# Nanobody Swaps on the TusC Surface, Candidate by Candidate

The target was the sulfurtransferase complex subunit TusC from unclassified Gilvimarinus.

Target sequence: MSRILCVSRHAPYQTSHANDALDAVLAAGAFDQDIGLLLIDEGVWQLVTQQDAPYVGKKDLSKKLCALALYGIENIFVHEPSLQGRLLTRDSLCLDNVQLLTNKETRQLFDQYEQILSF

Starting nanobody, the first parent sequence, numbered sequentially along the chain: QVQLQESGGGLVQPGGSLRLSCAASGFTLKYNVVGWFRQAPGKEREFVAASRSNIGSTNYADSVKGRFTISTDNAKNTVYLQMNSLNSGDTAVYYCAADKLGNPISDEPSGYDYWGQGTQVTVSS

Folding the sequences together gives this model.
């Protein structure tokens, strides 16, 4: 089985890219694939708690994020400099089980996976 | 309850080797940053090595680079520090530390939430 890293770079709800990445990760998890998810650039906004702003599809993205744990998907990575550049911290994130990576660790992450899917 | 328990310390001659172990319970090391620090009498706790095993990240203090190797056995939920070419400057209490939250790998004590009680390493002729 190839190790697949899904790289998610887009803000939630502006396009289908964020949902497409989560769908790919969930599908791979359902078939017992070794899958990882990296949130980088604008993709880090997918994990930020939104206050009092109902949007079409907001519940769907949150449900998919919660489902990652149910499918045993434990390799969820966040590019820490992408948070810093947006004045965000771990406290800004709504998901507890993520790994914050430095630039060095992020480069090393790509060496650990055989296939990279960018969304 | 998160617990870290160090072992493997002892007395060794200069040039010798020791392997320290840190067994973790209450959380899984595979997805977290784990590190080793040391403290000599009268000095502040100083960084030795840290790793995040699932992506192969490692960091070493300059004073131990090339002599010490950090590694992890995820099946035993244990992190190791192989210490070679020991000298008197390596005499200290060695502490295992872990960051449960998955924060960036760090060489500062403030980057770690959990600490073991320490194991003494003494290098003497």
């Amino acid at each position: 089985m190839s190790r697949i890293l899904c790289v998610s770079r887009h803000a939630p709800y502006q396009t289908s890219h964020a949902n497409d990445a989560l769908d790919a990760v969930l599908a791979a998890g359902a078939f017992d694939q070794d899958i990882g998810l990296l949130l980088i650039d604008e993709g880090v906004w997918q994990l930020v708690t939104q206050q009092d702003a109902p949007y079409v599809g907001k519940k769907d993205l949150s449900k998919k994020l919660c489902a990652l744990a149910l499918y045993g998907i434990e390799n969820i990575f966040v590019h820490e400099p992408s948070l810093q550049g947006r004045l965000l911290t771990r406290d800004s994130l709504c998901l507890d089980n993520v790994q914050l990576l430095t630039n060095k660790e992020t480069r090393q992450l790509f060496d650990q996976y055989e296939q990279i899917l960018s969304f | 309850q998160v617990q870290l328990q160090e072992s493997g310390g002892g007395l060794v001659q200069p040039g010798g080797s020791l392997r320290l172990s840190c067994a973790a319970s209450g959380f899984t090391l595979k997805y977290n940053v784990v590190g080793w620090f040391r403290q000599a009498p009268g000095k502040e706790r100083e960084f030795v090595a840290a790793s995040r095993s699932n992506i192969g990240s490692t960091n070493y203090a300059d004073s131990v680079k090339g002599r010490f190797t950090i590694s992890t056995d995820n099946a035993k939920n244990t992190v190791y520090l192989q210490m070679n070419s020991l000298n008197s400057g390596d005499t200290a209490v060695y502490y295992c530390a872990a960051d449960k939250l998955g924060n960036p790998i760090s060489d500062e004590p403030s980057g770690y939430d959990y600490w073991g009680q320490g194991t003494q390493v003494t290098v003497s002729s």

Every structure and every outcome below was computed by a model; none was measured in a laboratory.

## 1. R52I

The first candidate replaced the binder's Arg52, in CDR2, with isoleucine. In the parent sequence, the Arg52 side chain formed a salt bridge with the target's Glu105, on a helix, and hydrogen-bonded to the backbone of the target's Leu100, on a neighboring strand. It also lay against the target's Leu101.

The candidate underperformed the parent sequence in silico, so Arg52 stayed. The model could not place Ile52 with confidence, so its new contacts are unknown. A likely reason is that isoleucine, being uncharged and non-polar, could replace neither the salt bridge nor the hydrogen bond.

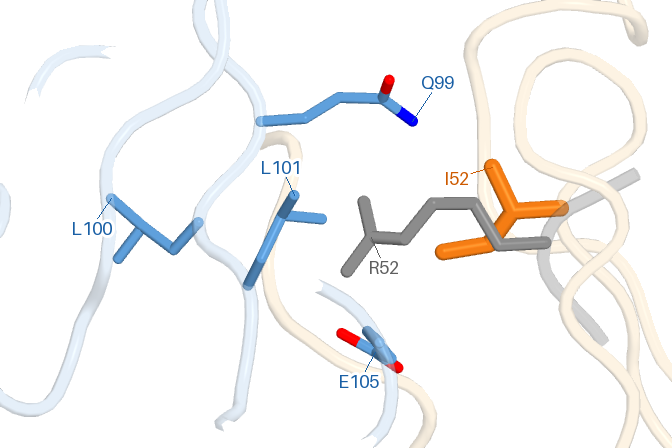
R52I in close-up, with the old side chain in gray, the new one in orange, and the target's Gln99, Leu100, Leu101 and Glu105 in blue. Dashes in these pictures mark polar contacts in a single prediction; the text counts only contacts that most of the models share.

## 2. N54T

The next swap put threonine in place of the binder's Asn54, also in CDR2. Asn54 hydrogen-bonded to two target residues: Asn75, in a loop, and Gln99, on a strand.

By the model, this candidate was about as likely to bind as the parent sequence, which was kept. Thr54 held the hydrogen bond to the target's Gln99 but lost the one to Asn75, while the binder's Arg52 picked up a hydrogen bond to Gln99. That gain may have offset the loss, since threonine is still polar but smaller than asparagine.

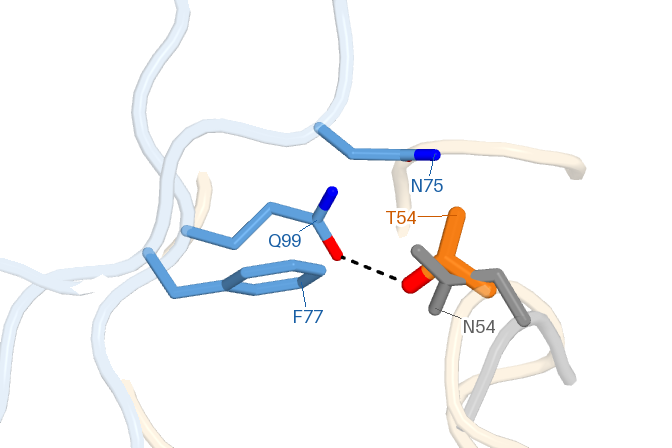
N54T beside the target's Asn75, Phe77 and Gln99.

## 3. G56L

Here the binder's Gly56, at the tip of CDR2, became leucine. With no side chain, Gly56 made only marginal contact with the target's Gln108, on a helix.

The calculation separated the two designs by next to nothing, and the parent sequence was again retained. Leu56 did reach the target, resting against the helical Gln112. A plausible reading is that a non-polar side chain gained little from a polar glutamine.

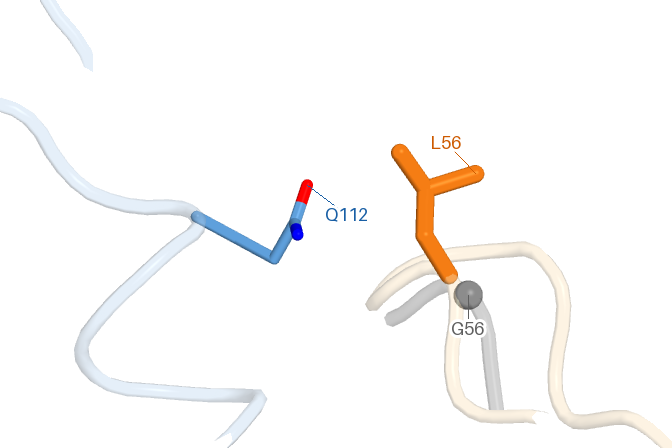
G56L beside the target's Gln112.

## 4. G102R and I105M

This candidate carried two swaps in CDR3. The binder's Gly102 used its backbone for hydrogen bonds to the target's Arg90 and to the backbone of the target's Leu100. The binder's Ile105 lay against the target's Glu105.

The pair was predicted to bind better than the parent sequence, and both swaps were carried forward. Arg102 kept the backbone hydrogen bonds, and its side chain added a salt bridge with the target's Glu74, a hydrogen bond to the backbone of Asn97, and packing against Asn97, Val98 and Gln99. Met105 still lay against the target's Glu105 and gained a backbone hydrogen bond to it. Elsewhere, the binder's Asn59 gained a hydrogen bond to the target's Lys104, while Ser57 lost its hydrogen bond to Glu105. The new charge pairing with Glu74 probably helped, but the two swaps were made together, so neither can be credited alone.

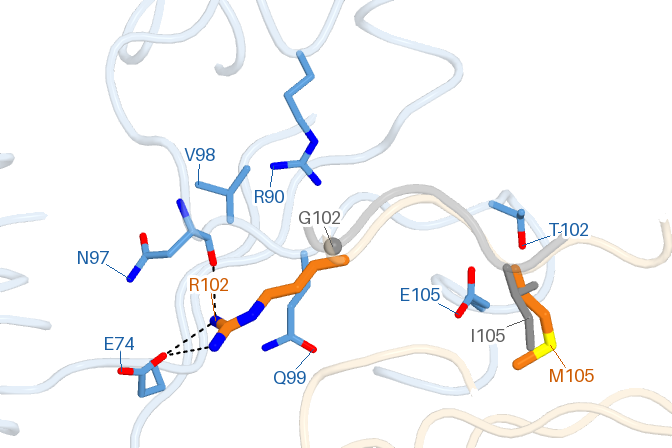
G102R and I105M beside the target's Glu74, Arg90, Asn97, Val98, Gln99, Thr102 and Glu105.

## 5. S57I and L101F

Two loops changed at once: the binder's Ser57 in CDR2 became isoleucine, and its Leu101 in CDR3 became phenylalanine. In the new parent sequence, Ser57 hydrogen-bonded to the target's Gln108, and Leu101 met the target's Arg90 through a backbone hydrogen bond.

The calculation strongly disfavored this candidate, and neither swap was kept. Neither new residue was placed with confidence. Isoleucine cannot hydrogen-bond through its side chain as serine does, which may have contributed, but this pair alone could not show which swap did the harm.

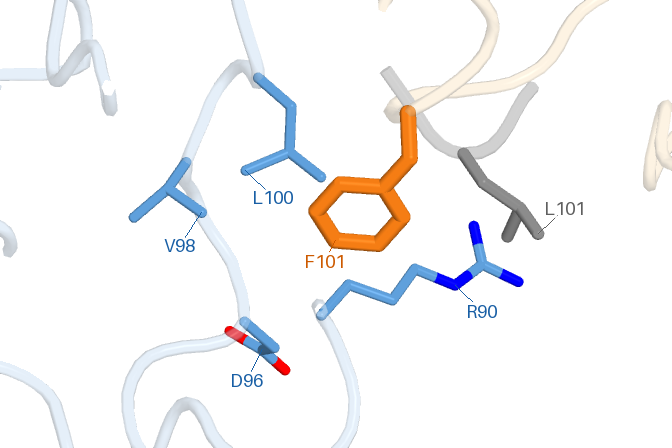
The L101F swap beside the target's Arg90, Asp96, Val98 and Leu100.

## 6. R102H

The binder's Arg102 was swapped for histidine. Arg102 paired with the target's Glu74, hydrogen-bonded to the backbone of Asn97, packed along Asn97, Val98 and Gln99, and held Arg90 and Leu100 through its own backbone.

His102 was predicted to bind worse than the parent sequence, so the arginine remained. The packing and the backbone hydrogen bonds survived, but the salt bridge with Glu74 and the side-chain hydrogen bond to Asn97 were gone. Histidine is shorter than arginine and often uncharged, which probably made it a poor partner for the glutamate.

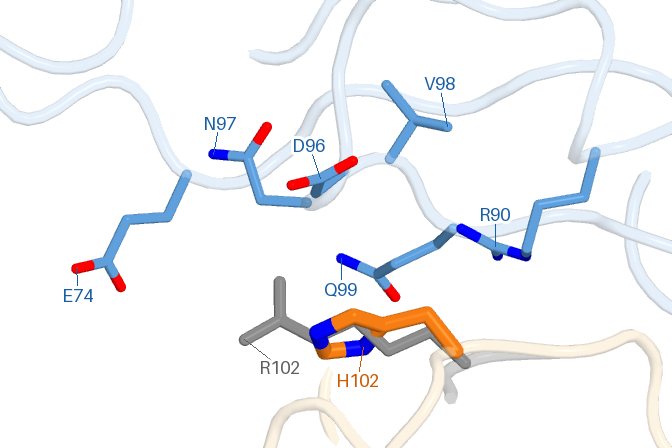
R102H beside the target's Glu74, Arg90, Asp96, Asn97, Val98 and Gln99.

## 7. I55V

This swap trimmed the binder's Ile55, in CDR2, to valine, which is smaller by one carbon. Ile55 sat among three non-polar target residues: Phe77 and Leu101 on strands, and Leu109 on a helix.

Val55 outperformed the parent sequence in silico and was carried forward. It kept all three non-polar contacts and also touched the target's Glu105. Next to it, the binder's Ser57 exchanged its hydrogen bond to Gln108 for one to Glu105 and now packed on Gln108. The smaller side chain may simply have suited this site better while staying non-polar.

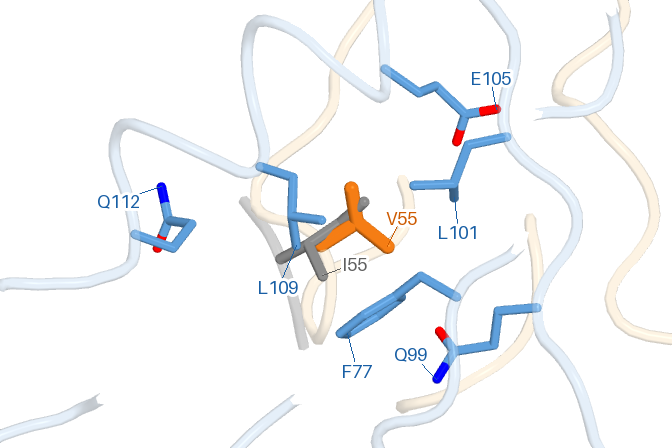
I55V beside the target's Phe77, Gln99, Leu101, Glu105, Leu109 and Gln112.

## 8. S57I

Isoleucine was tried at position 57 on its own. In the updated parent sequence, the binder's Ser57 hydrogen-bonded to the target's Glu105 and packed against Glu105 and Gln108.

By the model, this candidate was far less likely to bind, and serine was retained. Ile57 still touched Glu105 and Gln108 and added Leu109, but the hydrogen bond to Glu105 was lost, and the binder's Val55 no longer touched the target's Leu101 or Glu105. The likely cause was a non-polar side chain set against polar and charged neighbors. With this swap isolated, S57I was by itself enough to produce a large predicted loss.

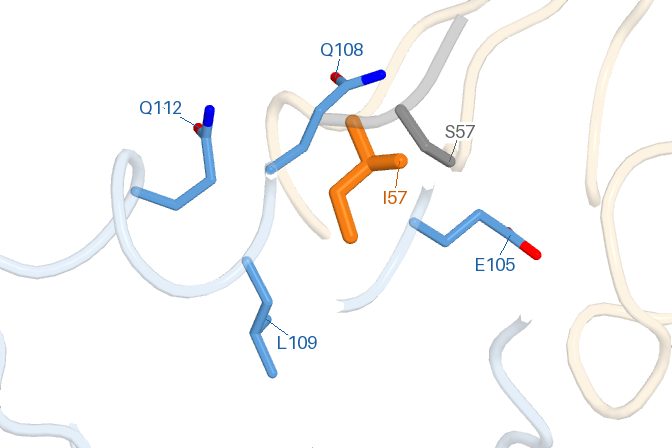
S57I beside the target's Glu105, Gln108, Leu109 and Gln112.

## 9. G56D

The binder's Gly56 became aspartate, which brought in a negative charge. Gly56 made only slight contact with the target's Gln108 and Gln112.

The parent sequence was predicted to bind better than this candidate, and glycine stayed. Asp56 rested against Gln112, but its neighbors shifted: Val55 lost the target's Leu101 and Glu105, and the Ser57 hydrogen bond moved from Glu105 to Gln108. The cost may have come from these disturbed neighbors rather than from any contact of Asp56 itself.

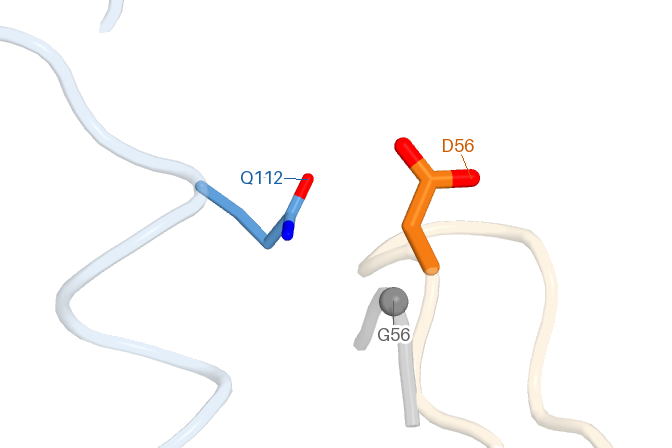
G56D beside the target's Gln112.

## 10. R102Y

Tyrosine replaced the binder's Arg102, whose side chain made the salt bridge with the target's Glu74, the hydrogen bond to the Asn97 backbone, and the packing on Asn97, Val98 and Gln99.

The model ranked Tyr102 far below the parent sequence, and arginine was kept. The packing and the backbone hydrogen bonds to Arg90 and Leu100 were all retained; only the salt bridge and the Asn97 hydrogen bond disappeared. Tyrosine carries no positive charge to offer Glu74, which probably mattered. The contacts do not explain why it fared worse than histidine, which lost the same two bonds.

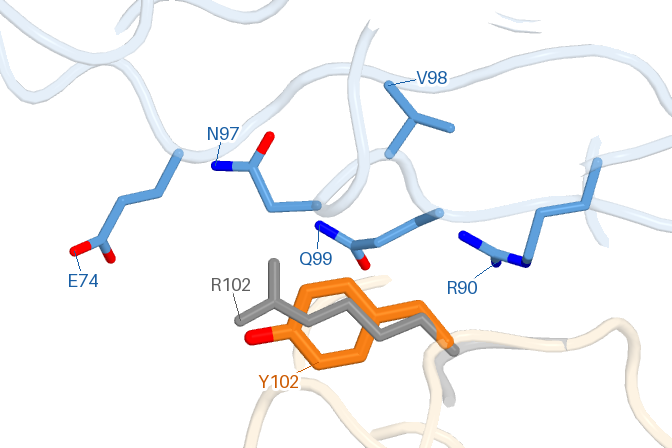
R102Y beside the target's Glu74, Arg90, Asn97, Val98 and Gln99.

## 11. G56D and R102Y

This candidate combined aspartate at the binder's position 56 with tyrosine at 102. In the parent sequence, Gly56 just grazed the target's Gln108 and Gln112, while Arg102 held Glu74, Arg90 and the Asn97 to Leu100 stretch.

The pair was heavily disfavored by the calculation, and the parent sequence stood. Neither new residue was placed with confidence. Each swap had already underperformed alone, and the result gave no sign that one made up for the other.

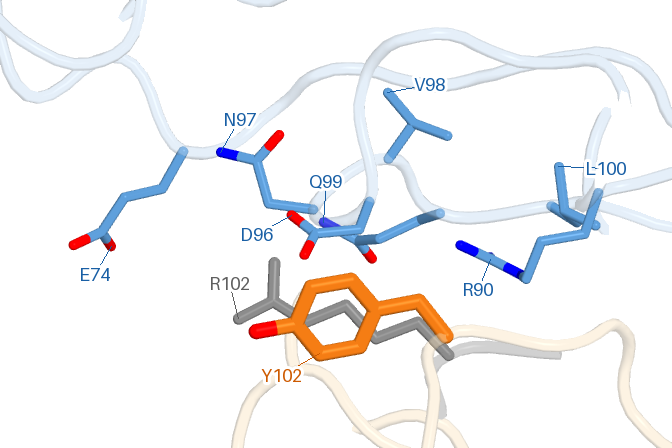
The R102Y swap, from the candidate that also carried G56D, beside the target's Glu74, Arg90, Asp96, Asn97, Val98, Gln99 and Leu100.

## 12. N103W

The binder's Asn103, in CDR3, was exchanged for tryptophan. Asn103 hydrogen-bonded to the target's Arg90, on a helix.

Trp103 was predicted to bind much worse, so asparagine remained. The model found no dependable position for the new side chain. Tryptophan is far bulkier and mostly non-polar, so it was probably a poor substitute for a small polar residue facing an arginine.

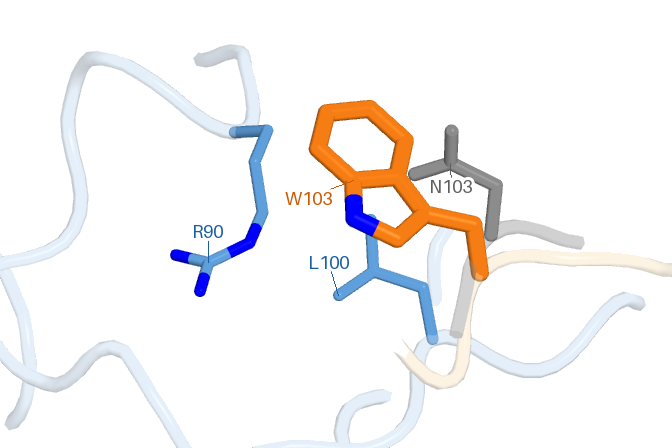
N103W beside the target's Arg90 and Leu100.

## 13. V55Q

Glutamine took the place of the binder's Val55, which packed against the target's Phe77, Leu101, Glu105 and Leu109.

This candidate fell far short of the parent sequence in silico, and valine was kept. Where Gln55 would sit remained uncertain. The probable reason is polarity, since glutamine would have had to put an amide among mostly non-polar target side chains.

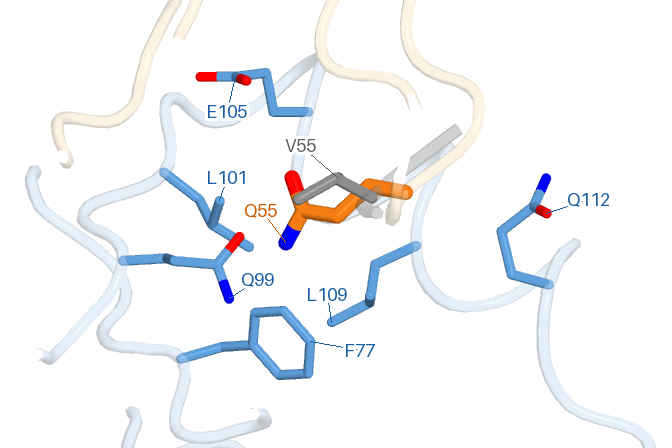
V55Q, laid onto the earlier design's pose, beside the target's Phe77, Gln99, Leu101, Glu105, Leu109 and Gln112.

## 14. R52W

Tryptophan was placed at the binder's position 52. Arg52 still held its salt bridge with the target's Glu105 and its side-chain hydrogen bond to the Leu100 backbone, and it packed on Gln99.

By the model, Trp52 was much less likely to bind, and the parent sequence was unchanged. The new side chain could not be located reliably. Like isoleucine at this position, tryptophan has no positive charge to pair with Glu105, and that is the likeliest cause.

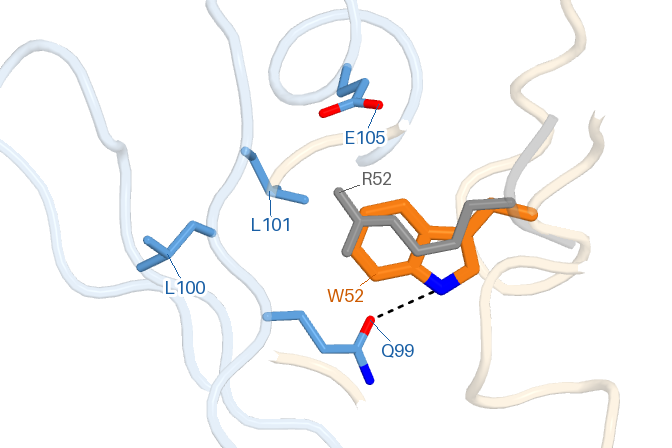
R52W beside the target's Gln99, Leu100, Leu101 and Glu105.

## 15. S57P and R102S

The binder's Ser57 became proline and its Arg102 became serine. Ser57 hydrogen-bonded to the target's Glu105 and packed on Glu105 and Gln108; Arg102 paired with Glu74 and lined the Asn97 to Leu100 stretch.

The candidate was predicted to bind far worse, and both original residues stayed. No trustworthy placement emerged for either new one. Proline lacks serine's hydroxyl, and serine lacks arginine's charge, so either swap could have been costly; their shares cannot be separated.

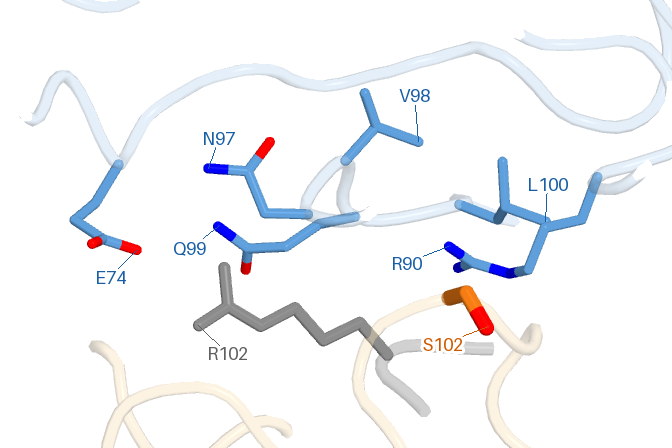
The R102S swap, laid onto the earlier design's pose, beside the target's Glu74, Arg90, Asn97, Val98, Gln99 and Leu100.

## 16. V55F and R102P

Phenylalanine replaced the binder's Val55, and proline replaced its Arg102. Val55 sat among the target's Phe77, Leu101, Glu105 and Leu109, while Arg102 made the salt bridge with Glu74 and its surrounding contacts.

The calculation came out strongly against the pair, and neither swap was adopted. Both new residues lacked a confident placement. Proline cannot form a salt bridge, which probably hurt; whether the larger phenylalanine also did harm cannot be told from this candidate.

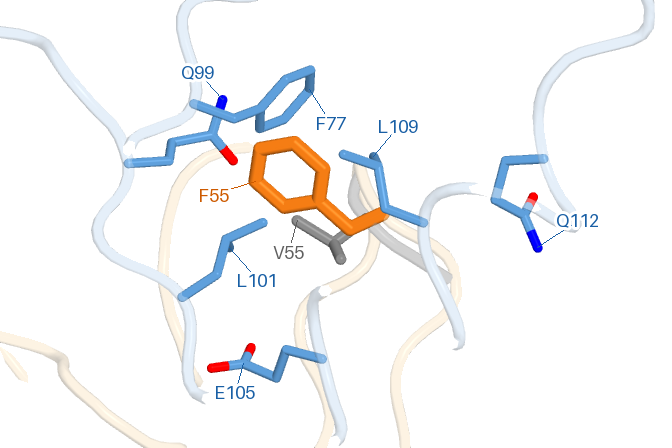
The V55F swap, laid onto the earlier design's pose, beside the target's Phe77, Gln99, Leu101, Glu105, Leu109 and Gln112.

## 17. L101D

The binder's Leu101, in CDR3, was swapped for aspartate. Leu101 touched the target only through a backbone hydrogen bond to Arg90.

Asp101 was favored by the calculation over the parent sequence and was carried forward. The listed contact was the same as before, the backbone hydrogen bond to Arg90, so the contacts do not explain the gain. One possibility is that a side chain facing water rather than the target was better polar than greasy.

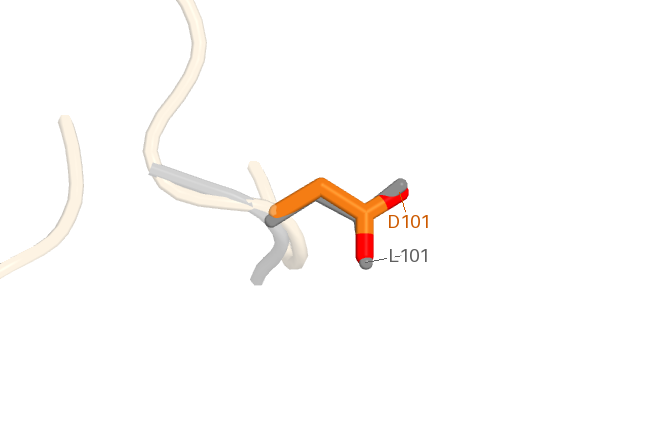
L101D in close-up, where no target residue lies near enough to be drawn.

## 18. R52Y and R102W

The last candidate replaced two arginines of the binder with aromatic residues: Arg52 with tyrosine and Arg102 with tryptophan. Arg52 paired with the target's Glu105 and hydrogen-bonded to the Leu100 backbone; Arg102 paired with Glu74 and hydrogen-bonded to the Asn97 backbone.

The double swap underperformed by a wide margin in silico, leaving the parent sequence in place. The model was unsure where either aromatic side chain would go. Both swaps removed a positive charge facing a glutamate, which is the probable reason, though the two effects cannot be told apart.

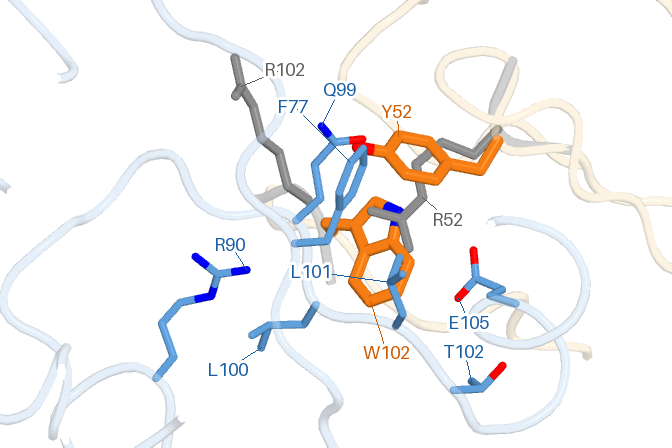
R52Y and R102W, laid onto the earlier design's pose, beside the target's Phe77, Arg90, Gln99, Leu100, Leu101, Thr102 and Glu105.

## The best design

The best design was the parent sequence as it stood after L101D. It differed from the starting nanobody by I55V, L101D, G102R and I105M, and it was predicted to bind far better than that starting point.

Final sequence: QVQLQESGGGLVQPGGSLRLSCAASGFTLKYNVVGWFRQAPGKEREFVAASRSNVGSTNYADSVKGRFTISTDNAKNTVYLQMNSLNSGDTAVYYCAADKDRNPMSDEPSGYDYWGQGTQVTVSS

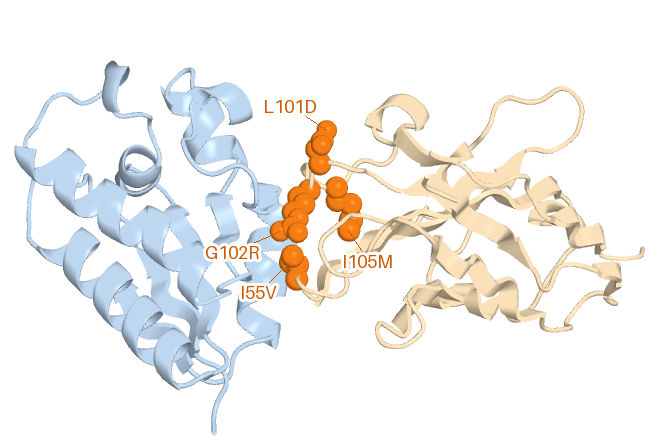
The whole final complex, with the target in pale blue, the binder in pale orange, and the side chains that differ from the start as orange spheres.

## What this target wants from a binder

The predictions favored a binder that set positive charge against two of the target's glutamates. At binder position 52, arginine faced Glu105, and both single replacements, isoleucine and tryptophan, did worse. At position 102, arginine faced Glu74. Histidine and tyrosine kept the packing there but lost the salt bridge, and both fell behind, so packing alone did not appear to be enough.

Between those charges, position 55 called for a compact, non-polar side chain against Phe77, Leu101 and Leu109. Valine was preferred to isoleucine, and glutamine fared very badly; phenylalanine was tried only alongside another swap, so its own effect is open. Position 57 favored serine, small and able to hydrogen-bond to Glu105, and isoleucine there was costly. Position 103 favored asparagine facing Arg90 over bulky tryptophan.

Other positions were more tolerant or less clear. Threonine at 54 and leucine at 56 changed little, although leucine was tested only in the starting design, while aspartate at 56 was unfavorable. At 101, aspartate was preferred to leucine for reasons the contacts do not show. Methionine at 105 arrived together with Arg102, so its own value remains unknown.

For further designs, the predictions favor keeping both arginines, the small non-polar residue at 55 and the serine at 57. They advise against non-polar side chains at 52 and 57, a polar one at 55, and a negative charge at 56.